# A minibinder on the β-sheet of holo-[acyl-carrier-protein] synthase

The surface that this binder covered on holo-[acyl-carrier-protein] synthase from Eubacteriales consisted mostly of β-strands. Their backbones offered hydrogen-bonding partners, and their side chains formed a largely hydrophobic face with charged residues around its rim. Variants of a 94-residue minibinder were compared on this surface. All the structures and outcomes described here were computed, by predicting each complex and assessing its interface, and none was measured.

Target sequence: MVKGVGTDIIEISRIKRAIEKTNFINRVFTENEIEYLKNKNVESAAGYFAAKEAVSKALGTGIKGFSFKDIEILKRDGAPYVVLHRGAKKIAEEKEIKNIQISISHCREYAVAFVVMEG

Starting binder sequence: GNVHVEMSDLSNFSLAAVKVAKKVLKAMRKAYKKGKFPTKKSSAKAAKGGPNVGQSLKGLKKKDSKADKKAFLKIVKIILKALDKREAALKAAQ

Backbone model:
């Protein structure tokens, strides 16, 4: 049964500017995400940020009571998947969420994430 | 155009998940075309007995260029097309 759906759209130029500021990358992204993104274009980082926002919305909370790092976006065979930690994991367990599916996309100006959670 | 889409393996999507995903994406497209965006309250409502629906288009500029709007709508179209294909496969397997 679908337990949540989340979407987010972000202007890539916002992420480009945020990356230039101290600590944005380290506050938002996990070490695994940083390692993956270090050789990618800013569009990929914007997609990952939009993904974290979309997941938080599908949980029904937004980023509240946990950090962006509690939502980890990883890749397997070219496909994104979601790993939840700490506070975000606790909320998902309380809601009996068992599967999280995600789409991450971008064009020149925008990144979009779409998330479906099933229990 | 210059549109890139990465998706989870849709083979794990249930028919119910596909139907809800399509409904939400169509609503998002409609809201975007009208310049109306859902609020956080949609998420709270969904938690009461239906799926959580959290949407935000607040990242979009009020003065998006025509090309930017077309690119966004193309992204939604690509995702909807992939979901249509998955739905057809699930119905054929019933």
């Amino acid at each position: 049964m679908v337990k949540g759906v989340g979407t987010d759209i972000i202007e890539i130029s916002r992420i480009k500017r945020a990356i230039e500021k101290t600590n944005f990358i380290n506050r938002v992204f996990t070490e695994n995400e940083i390692e993956y993104l270090k050789n990618k274009n800013v569009e990929s980082a914007a997609g990952y940020f939009a993904a974290k926002e979309a997941v938080s919305k599908a949980l029904g909370t937004g980023i509240k009571g946990f950090s962006f790092k509690d939502i980890e976006i990883l890749k397997r065979d070219g496909a994104p998947y979601v790993v939840l930690h700490r506070g975000a994991k606790k909320i998902a367990e309380e809601k009996e969420i068992k599967n999280i599916q995600i789409s991450i996309s971008h064009c020149r100006e925008y990144a979009v994430a779409f998330v479906v959670m099933e229990g | 155009g210059n549109v890139h889409v990465e998706m989870s393996d849709l083979s794990n999507f249930s028919l119910a998940a596909v139907k809800v995903a399509k409904k939400v994406l169509k609503a998002m497209r409609k809201a975007y075309k009208k310049g109306k965006f859902p609020t956080k309250k949609s998420s709270a409502k969904a938690a009461k007995g239906g799926p959580n629906v959290g949407q935000s288009l607040k990242g979009l500029k009020k003065k998006d260029s025509k090309a930017d709007k077309k690119a966004f709508l193309k992204i939604v179209k690509i995702i909807l097309k992939a979901l249509d294909k998955r739905e057809a496969a699930l119905k054929a397997a019933q």

In the starting model, the binder's first strand and the loop after it paired with the backbone of target I102, I104 and H106, while its second strand paired with target K3, V5 and T7. Its first helix lay across target V2, V5, F114 and E118, and its third helix covered target I9, C107, Y110 and V112.

Each step applied one or two replacements to the template, meaning the best design up to that point, and was judged against it.

## The first strand and the binder's loops

Step 1 combined S8→Y with G59→L, and predicted affinity decreased. Binder S8 had rested against target I102 and hydrogen-bonded to its backbone. The tyrosine lay against target S105 instead, in a shifted pose that broke the backbone pairing of binder H4 with target H106. Binder L59 touched target Y110, which the glycine had only grazed. A bulky ring may have fitted poorly at the end of the strand pairing, although neither replacement was tested alone. The starting design remained the template.

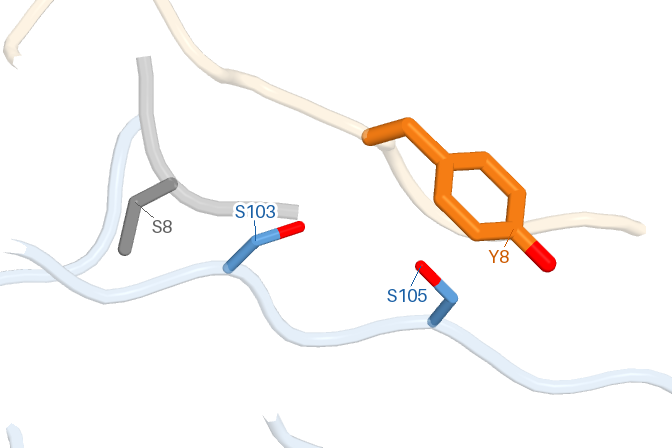
S8→Y near target S103 and S105, with the old binder laid onto the new pose, the old side chain in gray, the new one in orange and target residues in blue. Throughout, dashed lines are the polar contacts of just the one model drawn; the text counts only contacts that most of the models share.

Step 2 paired L57→I with A71→R and left predicted affinity about the same. At binder position 57, either isomer made only glancing contact with target I9. Binder R71 gave up the alanine's contact with target C107 and formed a salt bridge with target E109. Salt bridges near solvent often yield little, because both charges must shed water to form them, and contacts gained elsewhere may have been offset by those lost along the third helix. Neither replacement was kept.

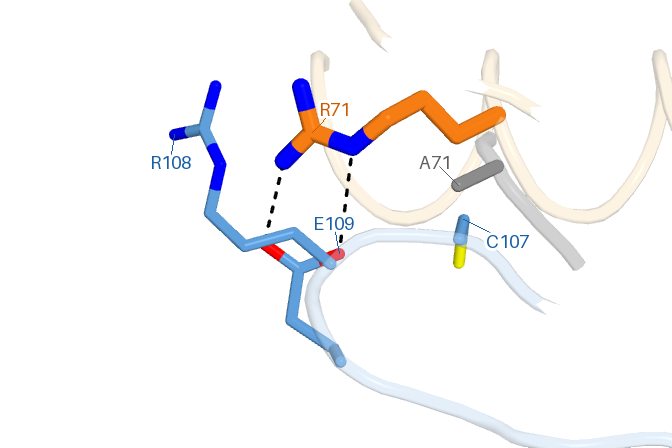
A71→R beside target C107, R108 and E109.

In step 3, F13→M gave a design that was expected to be a far stronger binder. The methionine lay against target Q101 and V116, just as the phenylalanine had. Nearby, binder L10 came into contact with target Q101, and the backbone of binder S14 gained a hydrogen bond to target E118. Since residue 13 kept the same partners, the likely difference was fit: a slender, flexible side chain may have let the loop settle where a rigid ring could not. This variant became the template.

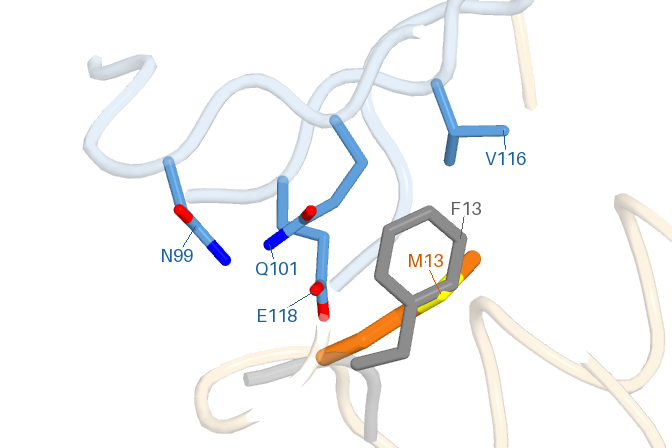
F13→M among target N99, Q101, V116 and E118.

Step 4 introduced E6→L, with no appreciable change in predicted affinity. Binder E6 had formed a salt bridge with target K75. Leucine lost that bridge but preserved the contact with target P80 and the backbone hydrogen bonding with target I104, which suggested that the charge pair contributed little. The template kept E6.

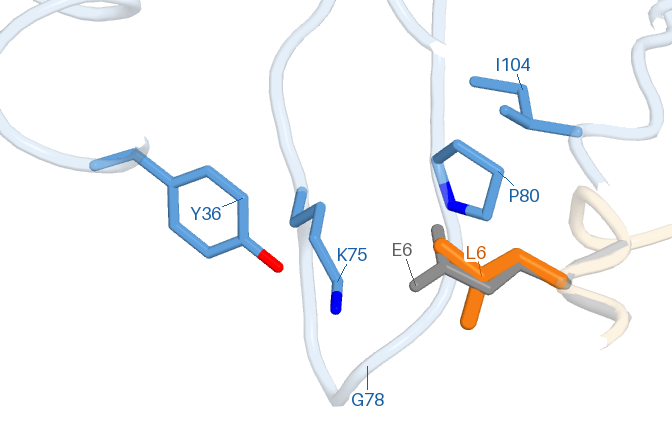
E6→L with target Y36, K75, P80 and I104.

Predicted affinity also held steady after G59→N in step 5. The glycine had only brushed target I9, E11 and Y110, whereas the asparagine pressed against I9 and hydrogen-bonded to its backbone. The new bond may have done no more than repay the cost of removing water from the amide and ordering the loop. The replacement was not carried forward.

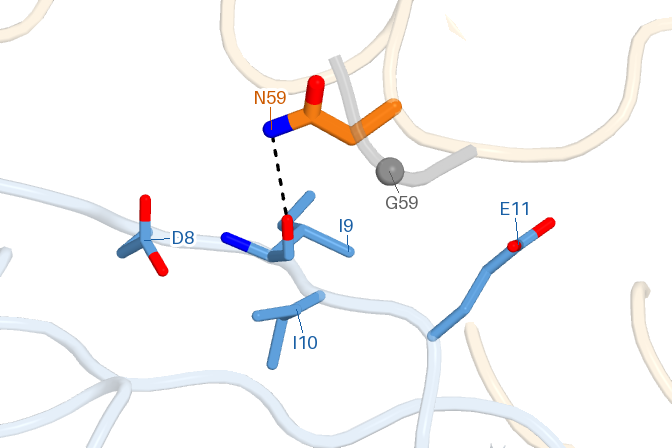
G59→N alongside target D8, I9, I10 and E11.

Step 6 made the replacement E6→D, and the variant was expected to bind about as well as the template. Although shorter by a methylene group, aspartate still reached target K75, touched P80 and paired with the backbone of I104. The same interactions were thus available to either acid, and the template stayed as it was.

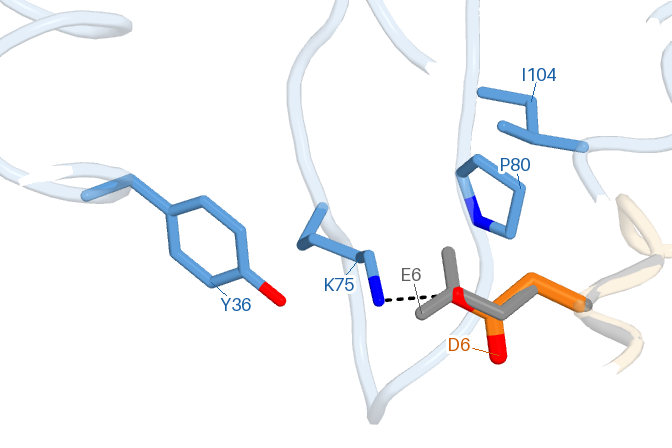
E6→D with target Y36, K75, P80 and I104.

## The face of the sheet and its margins

With A21→M in step 7, predicted affinity was essentially unchanged. Binder A21, in the first helix, sat against target F114, and methionine extended that contact to V116. Its neighbours adjusted, with binder M28 and I79 meeting target F114 as binder V24 left it. The hydrophobic face appeared to accommodate a larger nonpolar side chain by redistributing contacts, without net benefit. A21 was retained.

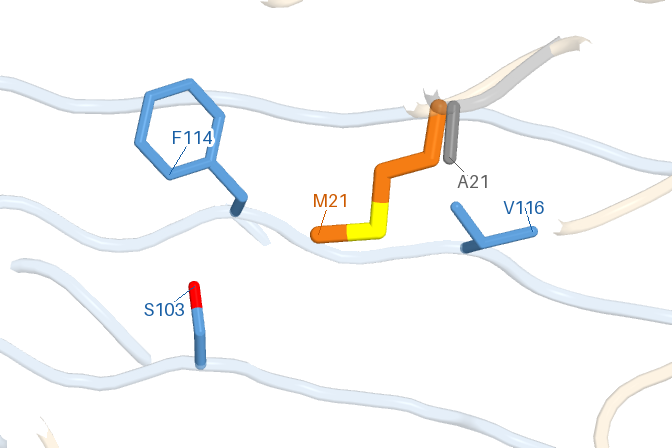
A21→M near target S103, F114 and V116.

Step 8, G59→S, made no real difference to predicted affinity. The serine had no lasting contact with the target, where the glycine had made only marginal ones. Taken with the asparagine variant, this implied that a small polar residue at this loop position mattered little whether or not it reached the target. The glycine stayed.

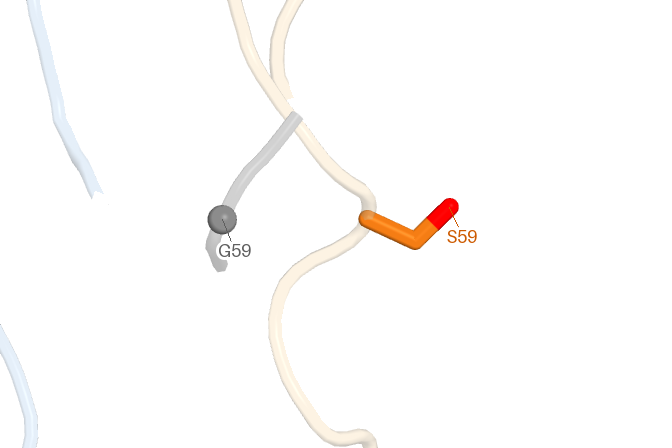
G59→S, with the old binder laid onto the new pose and no target residue near enough to be drawn.

The H4→F variant of step 9 was expected to be neither a stronger nor a weaker binder. Like the histidine, the phenylalanine in the first strand lay against target H106 and maintained backbone hydrogen bonding with it. One flat ring seemed able to stand in for another, with no need for the imidazole nitrogens. The template kept H4.

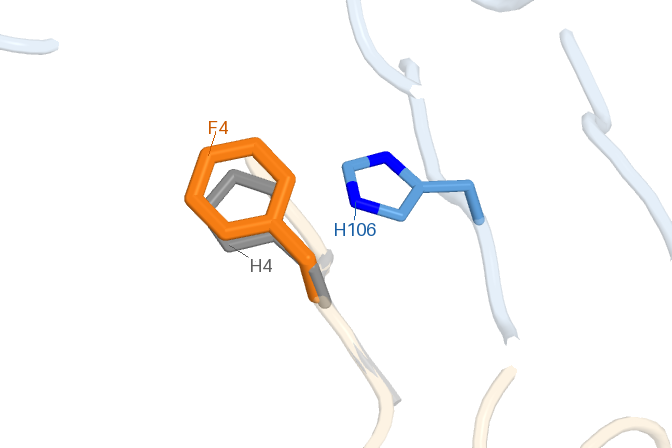
H4→F next to target H106.

Step 10 introduced A17→N, and predicted affinity decreased sharply. Binder A17, in the first helix, had rested against target E118. The asparagine touched target M1, V2 and E118, hydrogen-bonding to the backbone of M1 and V2 and also to E118. However, binder S14 lost its own hydrogen bonds to target E118, and binder A21 parted from target F114. The larger, polar residue probably disrupted a close fit that was worth more than its new bonds. It was not kept.

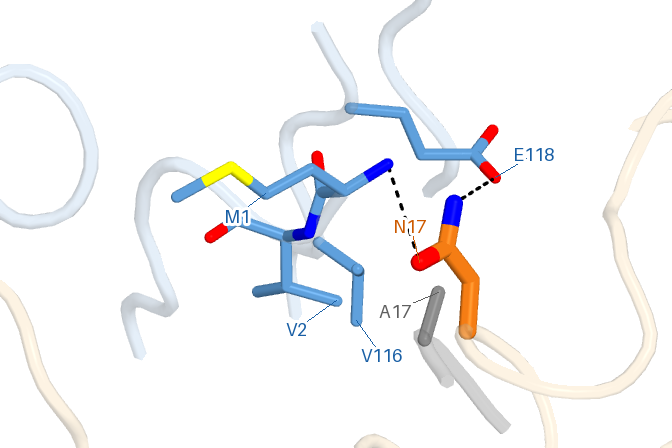
A17→N among target M1, V2, V116 and E118.

## The loop at target C107 and the strand at target V2

Step 11 combined D64→L with A71→E, and the result was expected to be a stronger binder. Binder L64 lost the aspartate's hydrogen bond to target Y110 but still lay against that residue. In the third helix, binder E71 kept the contact with target C107 and added a hydrogen bond to the backbone of R108. Either a nonpolar partner for the tyrosine ring or the new bond to the target loop could have helped, and their contributions could not be separated. Both replacements joined M13 in the template.

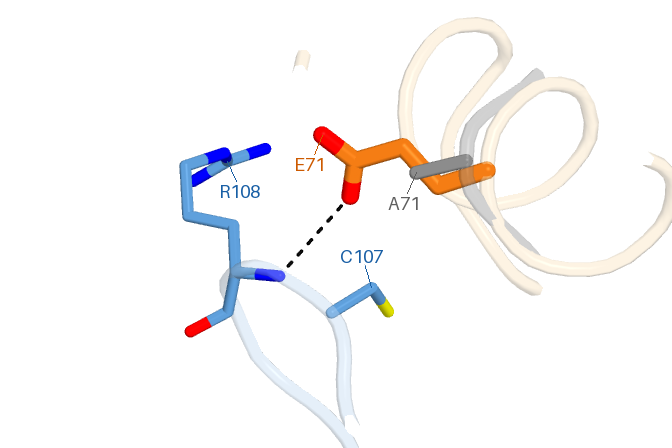
A71→E beside target C107 and R108.

Predicted affinity increased with G50→V in step 12. The glycine, in the loop leading into the binder's second strand, had no stable contact with the target. Valine reached target V2 and G4, while binder N52 gained a hydrogen bond to the backbone of target K3 and a contact with target L59. Farther away, binder P38 met target I9. The branched side chain plausibly covered an unused nonpolar patch and steadied the approach to the strand. V50 was carried forward.

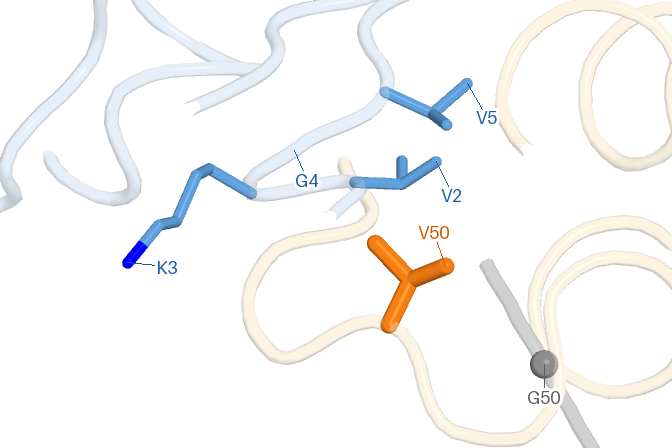
G50→V along target V2, K3, G4 and V5, with the old binder laid onto the new pose.

## The charged rim and the hydrophobic centre

Step 13 reversed a charge with E6→R, and predicted affinity remained about level. The salt bridge with target K75 gave way to a close approach of like charges, yet the contact with target P80 and the backbone pairing with I104 survived. Acidic, nonpolar and basic residues had now fared alike at binder position 6, pointing to a role that rested on backbone pairing and packing more than on charge. E6 remained in the template.

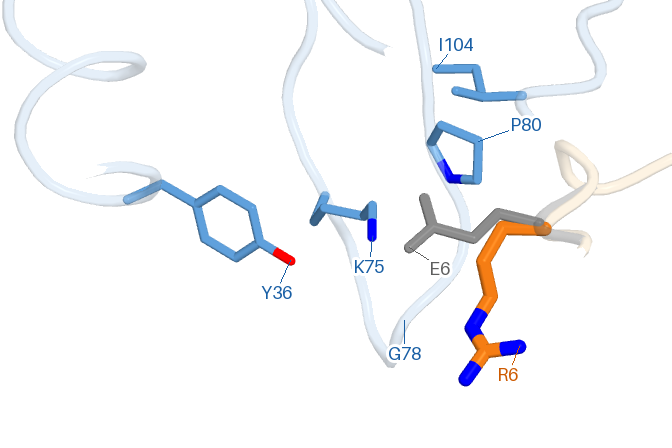
E6→R with target Y36, K75, P80 and I104.

After D68→G in step 14, the design was expected to be a weaker binder. In the template, binder D68 formed a salt bridge with target R108 and leaned on Y110, despite lying close to the like charge of E109. Glycine lost the bridge and scarcely reached E109 or Y110, and binder F37 and P38 came away from target I9. The loss of these contacts may have been compounded by glycine's tendency to destabilize a helix. The aspartate was retained.

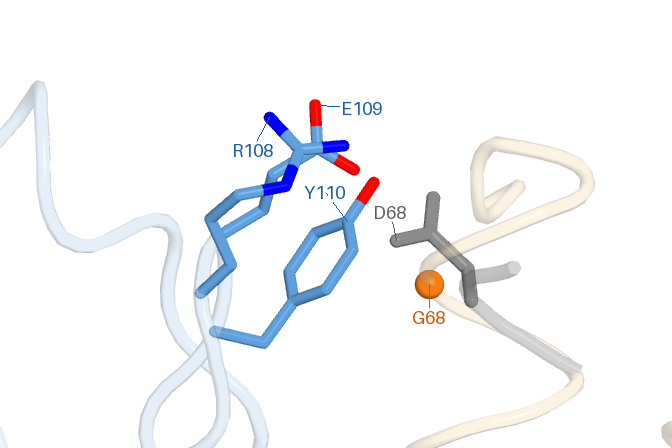
D68→G facing target R108, E109 and Y110.

Step 15 brought together A21→Q and S65→V, and predicted affinity decreased greatly. Binder Q21 touched target V116 in place of F114, and binder V24 lost its contact with target V5. Binder S65 had only skimmed target R108, and the valine found no steady partner. Since methionine had been tolerated at position 21, a polar amide on the hydrophobic face was a likelier cause than size alone. An effect of V65 on the shape of its loop could not be excluded, and both replacements were set aside.

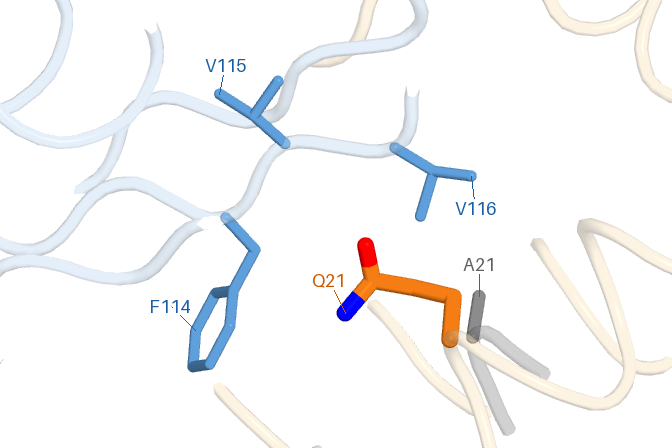
A21→Q near target F114, V115 and V116.

## The paired strands

In step 16, H4→K produced a design expected to be a weaker binder. Lysine kept both the backbone pairing and the contact with target H106, so the local contacts did not explain the result. The losses appeared at a distance, where binder S56 gave up hydrogen bonds with target T7 and D8, and binder P38 left target I9. Given the tolerance for phenylalanine, a ring may have suited this position better than a flexible, charged chain. The template was unchanged.

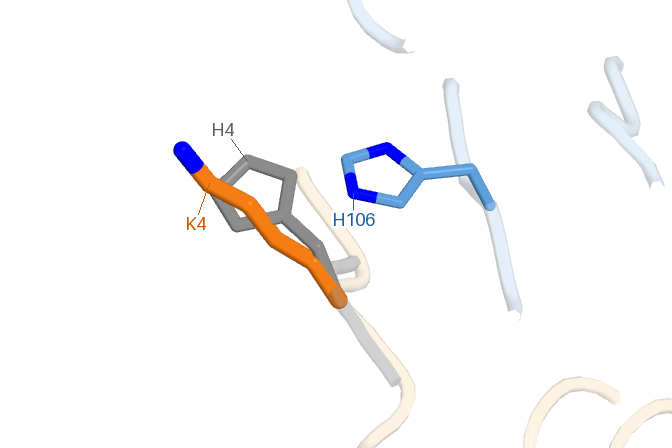
H4→K next to target H106.

Step 17 placed G54→P in the second strand, and predicted affinity decreased. Binder G54 had paired with the backbone of target V5 and T7, whereas proline made only slight contact with target K57. Binder N52 also lost hydrogen bonds to target K3 and V5. Proline has no amide hydrogen and restricts the backbone, which probably undid the pairing, and new contacts from binder V53 to target K57 and G60 evidently did not compensate. G54 was kept.

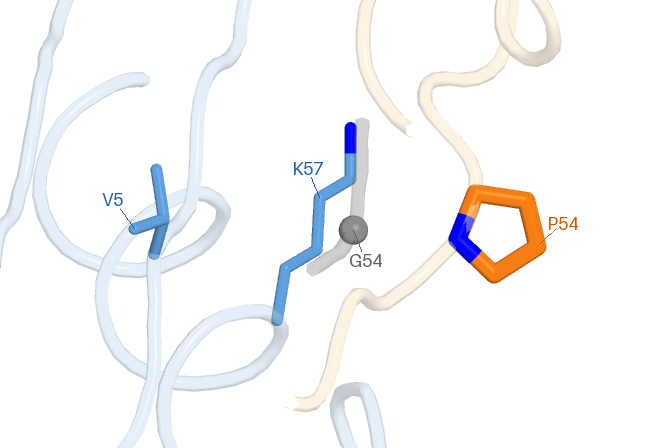
G54→P with target V5 and K57.

The G54→F variant of step 18 was likewise expected to be a weaker binder. Phenylalanine has an amide hydrogen, yet it too lost the pairing with target V5 and T7, and it made no persistent contact with the target. Binder F37 and P38 also left target I9. The two results at position 54 suggested that the strand needed glycine's small size or conformational freedom to lie against its partner. This replacement was not adopted.

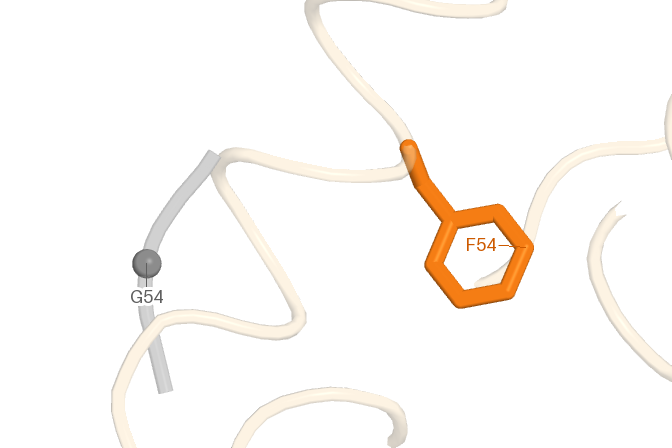
G54→F, with the old binder laid onto the new pose and no target residue close enough to appear.

## The interface as a whole

The best design was the template produced by step 12, carrying F13→M, G50→V, D64→L and A71→E. It was expected to be a far stronger binder than the starting design, and its interface was predicted with confidence. In its model, binder E71 still touched target C107, but neither its hydrogen bond to target R108 nor the contact of binder L64 with target Y110 persisted, so the explanation for step 11 remained tentative.

Final binder sequence: GNVHVEMSDLSNMSLAAVKVAKKVLKAMRKAYKKGKFPTKKSSAKAAKGVPNVGQSLKGLKKKLSKADKKEFLKIVKIILKALDKREAALKAAQ

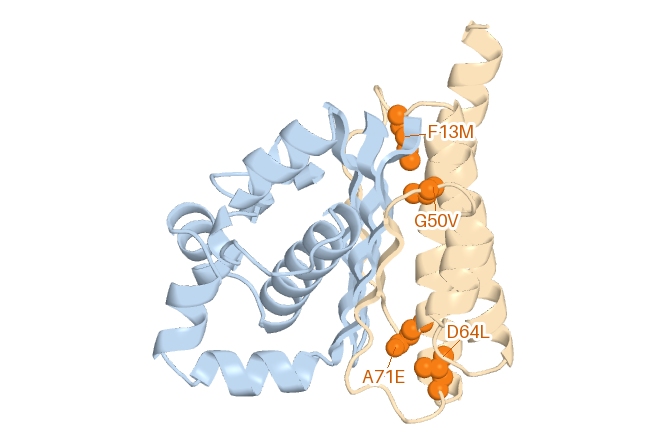
The whole final complex, with the target in pale blue, the binder in pale orange and the side chains that differ from the start as orange spheres.

The predictions favored a binder that paired its backbone with two stretches of the target: binder positions 4, 6 and 8 with target H106, I104 and I102, and binder positions 52, 54 and 56 with target V5, T7 and I9. They preferred a ring at position 4 and glycine at 54, and the best design kept a small serine at 8. Between these pairings, they favored nonpolar cover for the sheet, with flexible methionine at 13, small alanine at 17, alanine or methionine at 21 and valine at 50. Binder V24, L25 and F72 also covered this face but were never varied. At the rim, aspartate was preferred to glycine at binder position 68, opposite target R108, and L64 and E71 were favored as a pair.

The changes to avoid, according to the predictions, were asparagine at binder position 17, lysine at 4, glycine at 68, and proline or a bulky ring at 54. Tyrosine at 8 and glutamine at 21 were also suspect, though each was seen only alongside another replacement. The charge at position 6 and an added hydrogen bond at 59 made little difference. Overall, the predictions favored intact strand pairing and well-fitted nonpolar side chains over additional polar contacts.